Client: The target is the putative prophage phiRv2 integrase from Streptomyces: MANKKGRRRSFGSVRQLPSGRWQVRYRDPETGQLRPAEKTYPTKTDAQAALTHIESDITREQWSDPDAGAVNFEEYATAWLRDRKLADRTRERNESVVRLHILPTFGAGSLADVTTTRVRSWRGRLLAAGIGEPTVVKAYQLLRALMNTAVDDELIRRNPCRVKGADRYDVPERPILTVPEVFAVADSIAPRYRLLVLLAAFTTLRFGELAALRRRDIDLEGLTVTVRRAQAELQSGRLFDKAPKSAAGVRTVSFPAELFDEVTRHLEQFAAPGREGHVFVGPLGGQLRRSNFRDDWVKARKAAGVTSELHFHDLRHTGNTLASTAGASTRELMTRMGHSSSRAALIYQHMTSDRDRAIADRLGAMIREGGGETPRLGDVD

My starting design is a 66-residue minibinder: MELSRYSRRFIKRLKDPELRIFFRALDLAYQEMDEVVRRNGGDISDEEFDRLFDEKFERILRRLER

Predicted structure:
Amino acid sequence: MANKKGRRRSFGSVRQLPSGRWQVRYRDPETGQLRPAEKTYPTKTDAQAALTHIESDITREQWSDPDAGAVNFEEYATAWLRDRKLADRTRERNESVVRLHILPTFGAGSLADVTTTRVRSWRGRLLAAGIGEPTVVKAYQLLRALMNTAVDDELIRRNPCRVKGADRYDVPERPILTVPEVFAVADSIAPRYRLLVLLAAFTTLRFGELAALRRRDIDLEGLTVTVRRAQAELQSGRLFDKAPKSAAGVRTVSFPAELFDEVTRHLEQFAAPGREGHVFVGPLGGQLRRSNFRDDWVKARKAAGVTSELHFHDLRHTGNTLASTAGASTRELMTRMGHSSSRAALIYQHMTSDRDRAIADRLGAMIREGGGETPRLGDVD
Amino acid sequence: MELSRYSRRFIKRLKDPELRIFFRALDLAYQEMDEVVRRNGGDISDEEFDRLFDEKFERILRRLER
Repeated sequence: MANKKGRRRSFGSVRQLPSGRWQVRYRDPETGQLRPAEKTYPTKTDAQAALTHIESDITREQWSDPDAGAVNFEEYATAWLRDRKLADRTRERNESVVRLHILPTFGAGSLADVTTTRVRSWRGRLLAAGIGEPTVVKAYQLLRALMNTAVDDELIRRNPCRVKGADRYDVPERPILTVPEVFAVADSIAPRYRLLVLLAAFTTLRFGELAALRRRDIDLEGLTVTVRRAQAELQSGRLFDKAPKSAAGVRTVSFPAELFDEVTRHLEQFAAPGREGHVFVGPLGGQLRRSNFRDDWVKARKAAGVTSELHFHDLRHTGNTLASTAGASTRELMTRMGHSSSRAALIYQHMTSDRDRAIADRLGAMIREGGGETPRLGDVD
Repeated sequence: MELSRYSRRFIKRLKDPELRIFFRALDLAYQEMDEVVRRNGGDISDEEFDRLFDEKFERILRRLER
């Protein structure tokens, strides 16, 4: 054995194959055994350059096992979807997008077969086929997340989802309703939810704050609602009410006198009994759930002739717009929202009950002018 | 940051500079929330929506007030 004592083993070697092409062999950094590189090369010089590149990758800890990326895409994606902690409905939606829009292109191949060029072409084909931009963006985002996991699992070297602008689309404008449109929605929704719509628009309370309102929180003499709690939902689906995270979240908001009959009728017809009874309850008497309300909202929106882009939480934007038209300052809008920022805390203006009442009175005037008479629950014989 | 077309027209009519900044911050926070909702498959709890919205609105408002 010549040179045995002082010689380090070479990192790898090149040799000529019977075909005339050149094979690169290198020492696998995980096993220590020699293995062939993925390609053969037409010249010795090309093979030596490839060996040098592999050595450089291993030295920089950038080497990945070429065979690791041979994992079947569909098998990997299926396991990936199963192993994520997702709500059942989100899992179903993600599985549908993967099955309909990702697997037809990539499912039969390996993880390594997913290249930036193929991702770009795939996205282009979805758009050309008339798949809506929100769905194409969702499919791209899912593919990118899956391939990020593949990088983390060391099955591929880098994420091929690097198509500029593919992870976003033009955001629709947030709708702002007029007073008549607010009432059109309220008129079109099931009667038990009418006041929910009106209070969201005219007090700017969050859905969870409305859902947590109890009879004791409504002052019919003062025409106010007091926010003391907001509904929260566990991943299990269990509802509970919790205190706001900040002192600013506990607040009293005046409602227009024009809503007095709406409030009293709702309390008589739908609210749970007693001081602690929830103002808003579902048809079976349980606390209002967002999931039970969603279908009624979608139907009301269509029946009222308002945009299909209107979400319930947009009513707060409408409410802020109406209150600003009624003369509310920025600070007063922040107070009504239950919002306190570090800037707002430094220059906070104290809103008196008189100012809050004045805002509500101006909103009431807008109700009278915008819709003619104050809407009523129907006259009965 | 880009504003929606309706927000640009509405904000132009506002005389109070603080109200302009307030409604710019609201519009931009809603746009960021639209992306969050899309990434989560169209479903997000009301609690998580409100928490993220408040965080984004505060951050954006502070930036615009500088």

Where does it sit?

Consultant: Binder helix 1 lies against target E173 and T321. Helix 2 sets F22, F23, L26 and Y30 along a helical surface that includes target H317, N320 and L333. Helix 3 pairs acidic side chains with target R206, K242 and R290. These structures and every binding change I describe are computed, not measured.

Client: Call the best design so far the reference. In the first trial, is Y6H+D46T+E47Q a tighter or a looser binder?

Consultant: Looser, by prediction. Neutralizing binder D46 and E47 removes their salt bridges to target R290 and K242. Binder H6 loses the tyrosine's contact with target E173, and the binder repositions. Any of these changes could contribute.

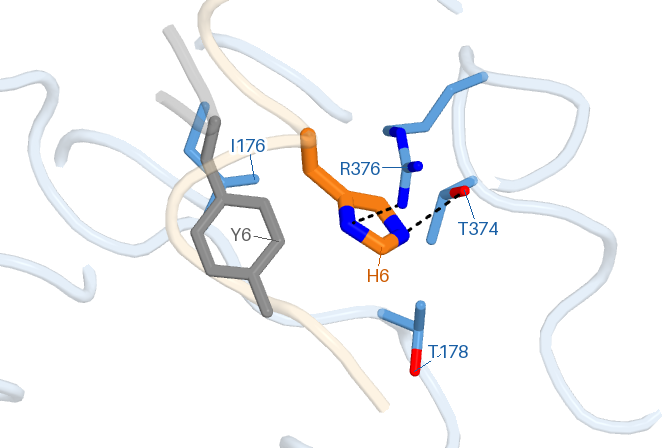
Y6H near target I176 and T178, with the old binder laid onto the new pose, the old side chain gray, the new one orange and target residues blue. These views use one predicted model apiece and draw its polar contacts as dashes; the text follows the consensus of the predictions, so the two can differ.

Client: Does L19G+F23L do anything to binding?

Consultant: Yes, it greatly weakens predicted binding, and the binder can't be placed reliably. In the reference, binder F23 rests against target H317, N320, T321, S324 and L333, while binder L19 only grazes the surface. Leucine may fill the ring's space poorly, and flexible glycine may destabilize helix 2.

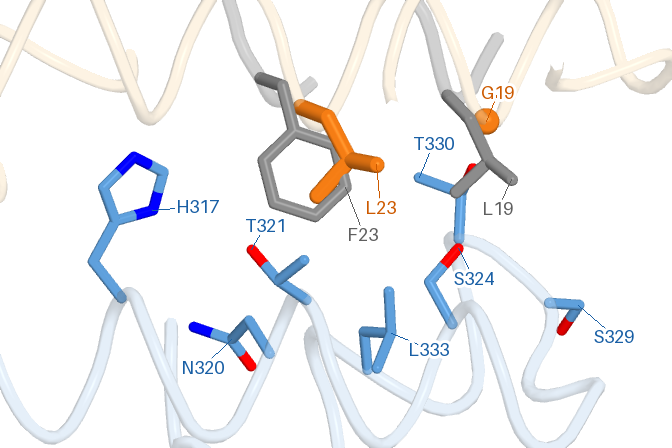
L19G and F23L with target H317, S324, T330 and L333.

Client: Is Y6R predicted to improve on the reference?

Consultant: No, they are roughly equal. Arginine keeps the contacts with target E173, adding a hydrogen bond to the target's I176 backbone and a salt bridge to its E181 as the binder shifts. The contacts don't explain why this brings no gain. The starting design remains the reference.

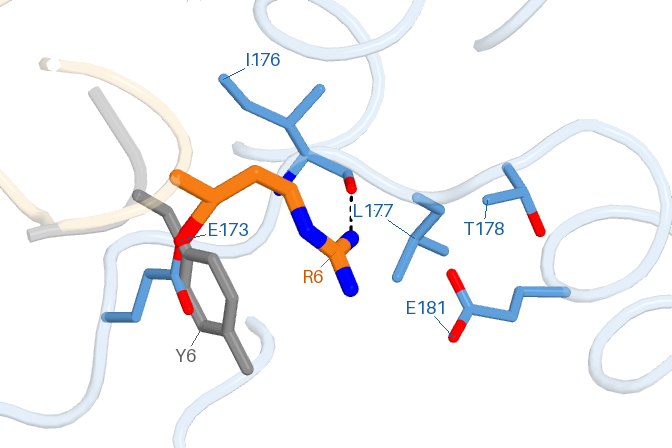
Y6R with target E173, I176 and E181.

Client: Suppose I introduce F10Y+F49L. What happens to binding?

Consultant: Predicted binding increases, making this the new reference. In helix 1, F10 simply leans on target T321. Tyrosine keeps that contact and, with its added hydroxyl, hydrogen-bonds to target S324, T325 and the T321 backbone. In helix 3, L49 gives up the phenylalanine's contact with target H313, which binder Y30 now lies against. Tyrosine seems suited to its polar surroundings, but this trial doesn't separate the substitutions.

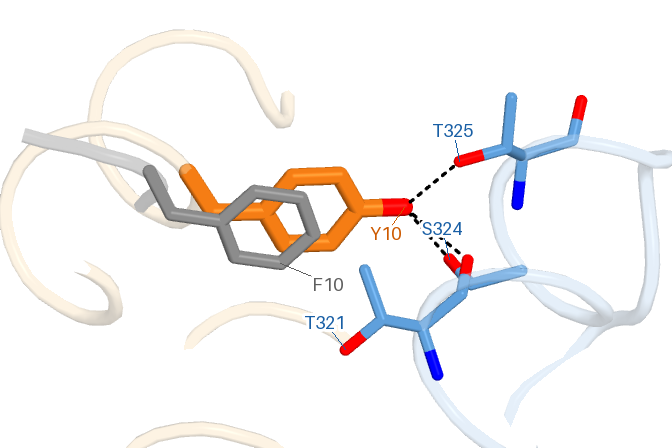
F10Y with target T321, S324 and T325.

Client: Is the L61A variant worse at binding than that reference?

Consultant: Yes, it is predicted to be worse. L61, in helix 3, touches target M334, and alanine is too short to reach. Losing that hydrophobic contact is the likely cost.

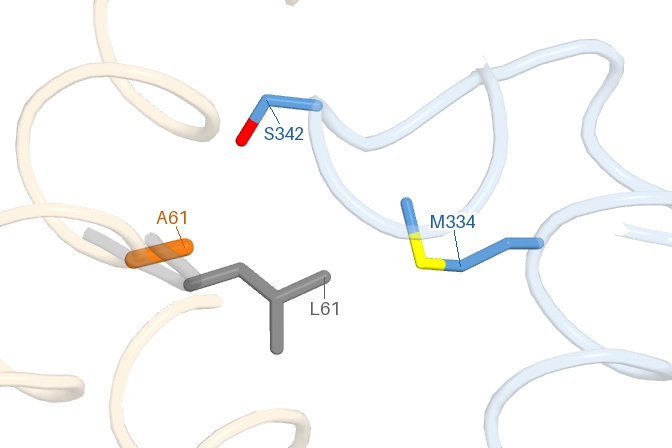
L61A with target M334 and S342.

Client: Does G41D+E58Q hold on to the target more tightly?

Consultant: Seemingly not; its modelled grip loosens. Binder Q58 still hydrogen-bonds to target H339 but fits against it less closely than glutamate. Position 41, in a binder loop, goes from no stable contact to brushing target R294. The binder also moves, losing helix 1 backbone hydrogen bonds to target E173. The loop may need glycine's flexibility, though either substitution could be responsible.

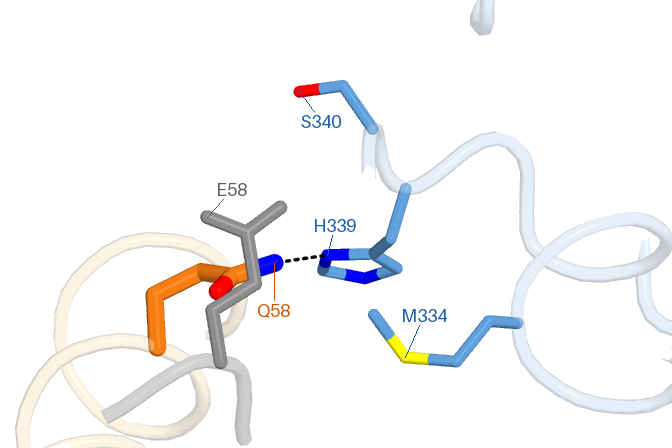
E58Q with target M334, H339 and S340.

Client: Relative to the reference, is F23H tighter or looser?

Consultant: Tighter in the prediction, so it joins F10Y+F49L in the reference. Histidine trades the phenylalanine's broad contact for a focused one, lying against target S324 and hydrogen-bonding to it. Binder Y6 also gains contact with target T321. I infer that this partly polar patch suits a ring that can hydrogen-bond.

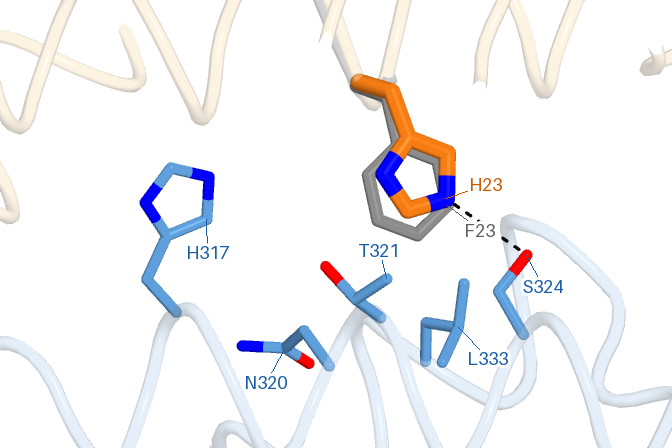
F23H with target N320, T321, S324 and L333.

Client: Does Y6R+D46P+E65R change binding at all?

Consultant: Yes, it is expected to weaken it. Binder R6 exchanges the tyrosine's packing against target I176 and T321 for salt bridges to target E173 and E181. Binder P46 still touches target F207 and R290 but cannot keep the aspartate's salt bridge, and position 65 has no lasting contact either way. Since Y6R alone is neutral on the starting design, I suspect D46P, without proof.

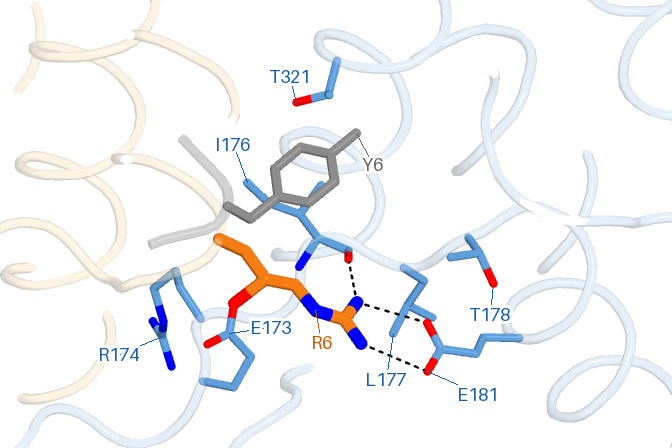
Y6R with target E173, I176, E181 and T321.

Client: Would Y6V+F57K be an improvement?

Consultant: No, it is a large predicted step backward, with no dependable placement of the binder. In the reference, binder Y6 touches target I176 and T321, and binder F57 covers target M334, M337 and H339. A charged lysine probably suits those methionines poorly, and valine may lack the tyrosine's reach.

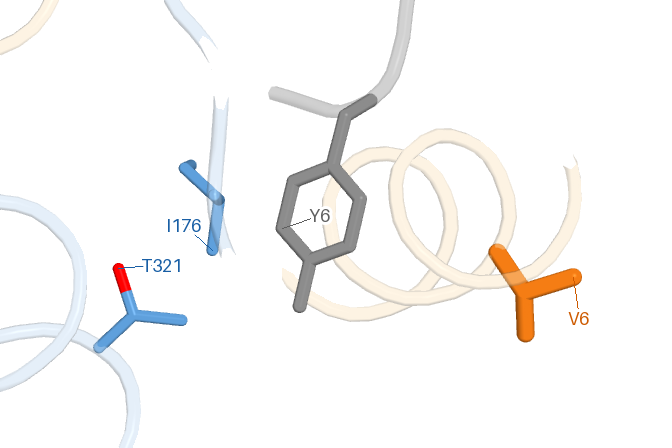
Y6V with target I176 and T321, the variant laid onto the earlier design's pose.

Client: What happens if I introduce S4W+L19R+L61I?

Consultant: Computed binding decreases sharply, and the binder settles differently. Its position 4 moves from target E173 to P175 and T307. Binder R19 forms hydrogen bonds around target S324 and A328 in place of the leucine's contacts with target T330, and binder I61 loses target M334. The new contacts apparently don't repay the losses.

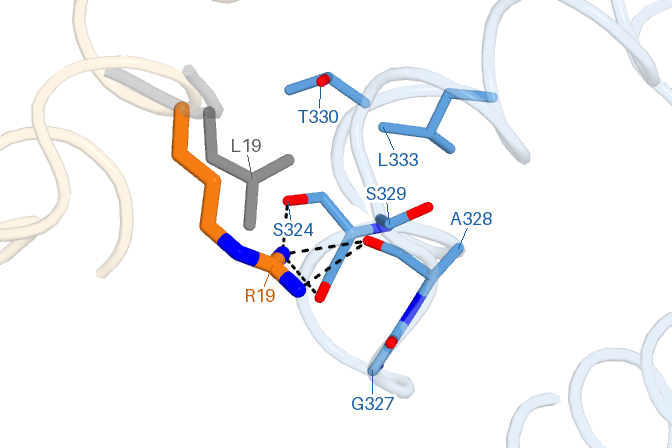
L19R with target S324, G327, A328 and T330.

Client: Is Y6R+R8N+R62Q worse at binding than the reference?

Consultant: No, it is predicted to be better, and it becomes the reference. Binder R6 gives up target T321 but forms a salt bridge to target E181 and a hydrogen bond to the I176 backbone. Binder R8 and R62 make no consistent contact, whereas N8 hydrogen-bonds to target E173 and Q62 to target S342. Given its earlier trials, Y6R may depend on its partners or simply be tolerated.

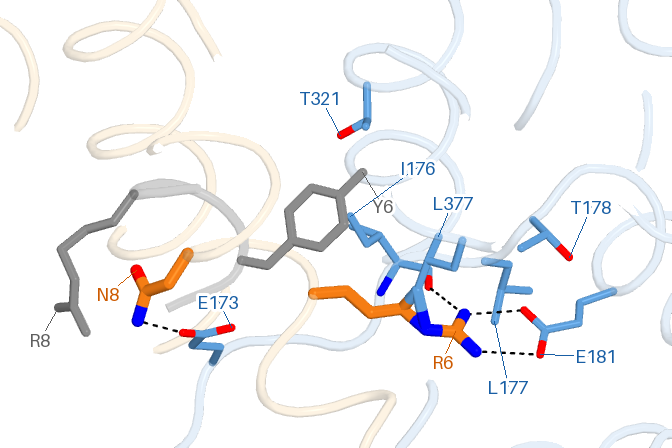
Y6R and R8N with target E173, I176, E181 and L377.

Client: Does Q31M+F57V grip the target more tightly?

Consultant: Seemingly not; its predicted hold is far looser. In helix 2, M31 keeps target R174 but loses V171. In helix 3, V57 keeps target H339 but loses M337. Together with the F57K trial, this suggests that position 57 needs a large hydrophobic side chain, although neither trial changes it alone.

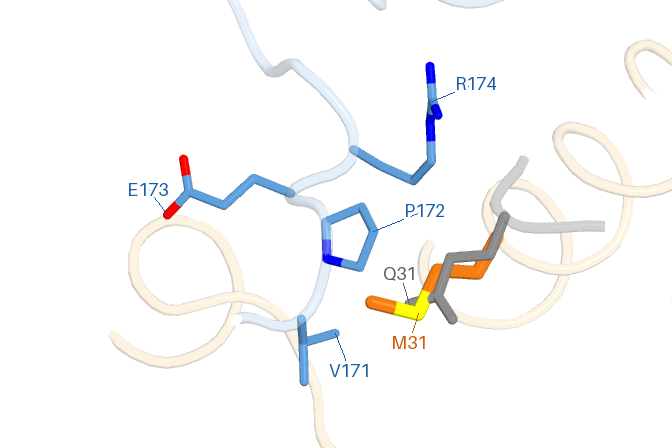
Q31M with target V171, E173 and R174.

Client: Is D34T+E47W tighter or looser than the reference?

Consultant: Much looser, as modelled. Binder D34 and E47 form salt bridges with target R174 and K242, respectively, and both disappear. In the altered pose, binder T34 meets target P172, while binder W47 only skims target Q231. Bulk seems a poor replacement for complementary charge here.

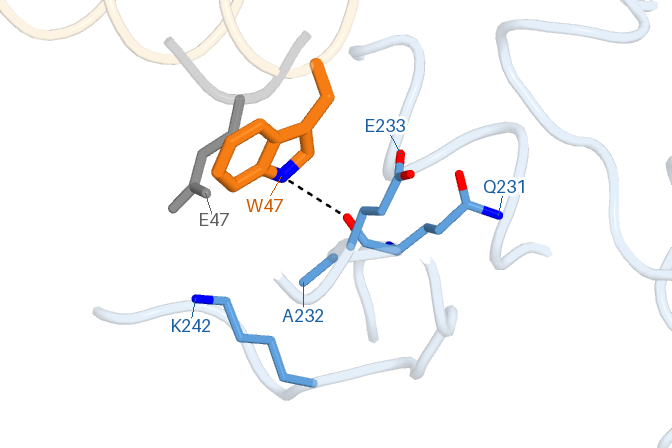
E47W with target Q231, A232, E233 and K242.

Client: Which design is best overall?

Consultant: The one carrying Y6R+R8N+F10Y+F23H+F49L+R62Q, which has a confidently modelled interface and is predicted to bind far better than the start. Its sequence is: MELSRRSNRYIKRLKDPELRIFHRALDLAYQEMDEVVRRNGGDISDEELDRLFDEKFERILQRLER

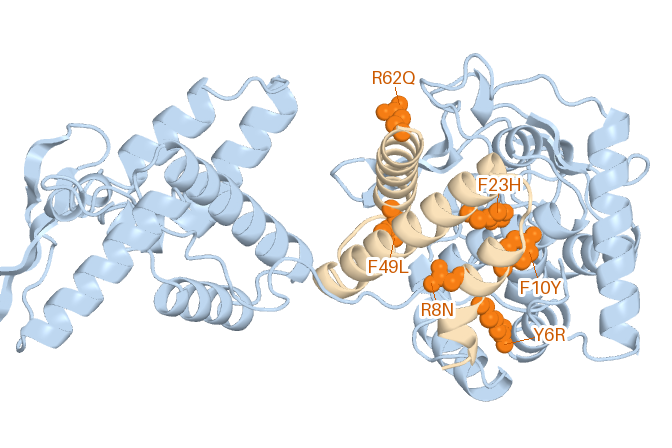
The whole final complex, with the target pale blue, the binder pale orange and side chains that differ from the start as orange spheres.

Client: What does this target want from a binder?

Consultant: The predictions favor rings that can hydrogen-bond near target S324: histidine at binder position 23, the only gain traced to a single substitution, and probably tyrosine at 10. They favor hydrophobic bulk facing target M334 and M337, where binder F22, F53 and F57 sit in the final design, though F22 and F53 are untested. Shortening binder L61 is also unfavorable where tried, even though it is not a final contact.

Around that core, they favor acids at binder positions 34, 46 and 47, opposite target R174, R290 and K242. Binder R6, N8 and Q62 are favored as a set, reaching target E181, E173 and S342. With the caution that most substitutions come in groups, the predictions argue against removing those acids, shrinking or charging position 57, or replacing L19 with glycine or arginine.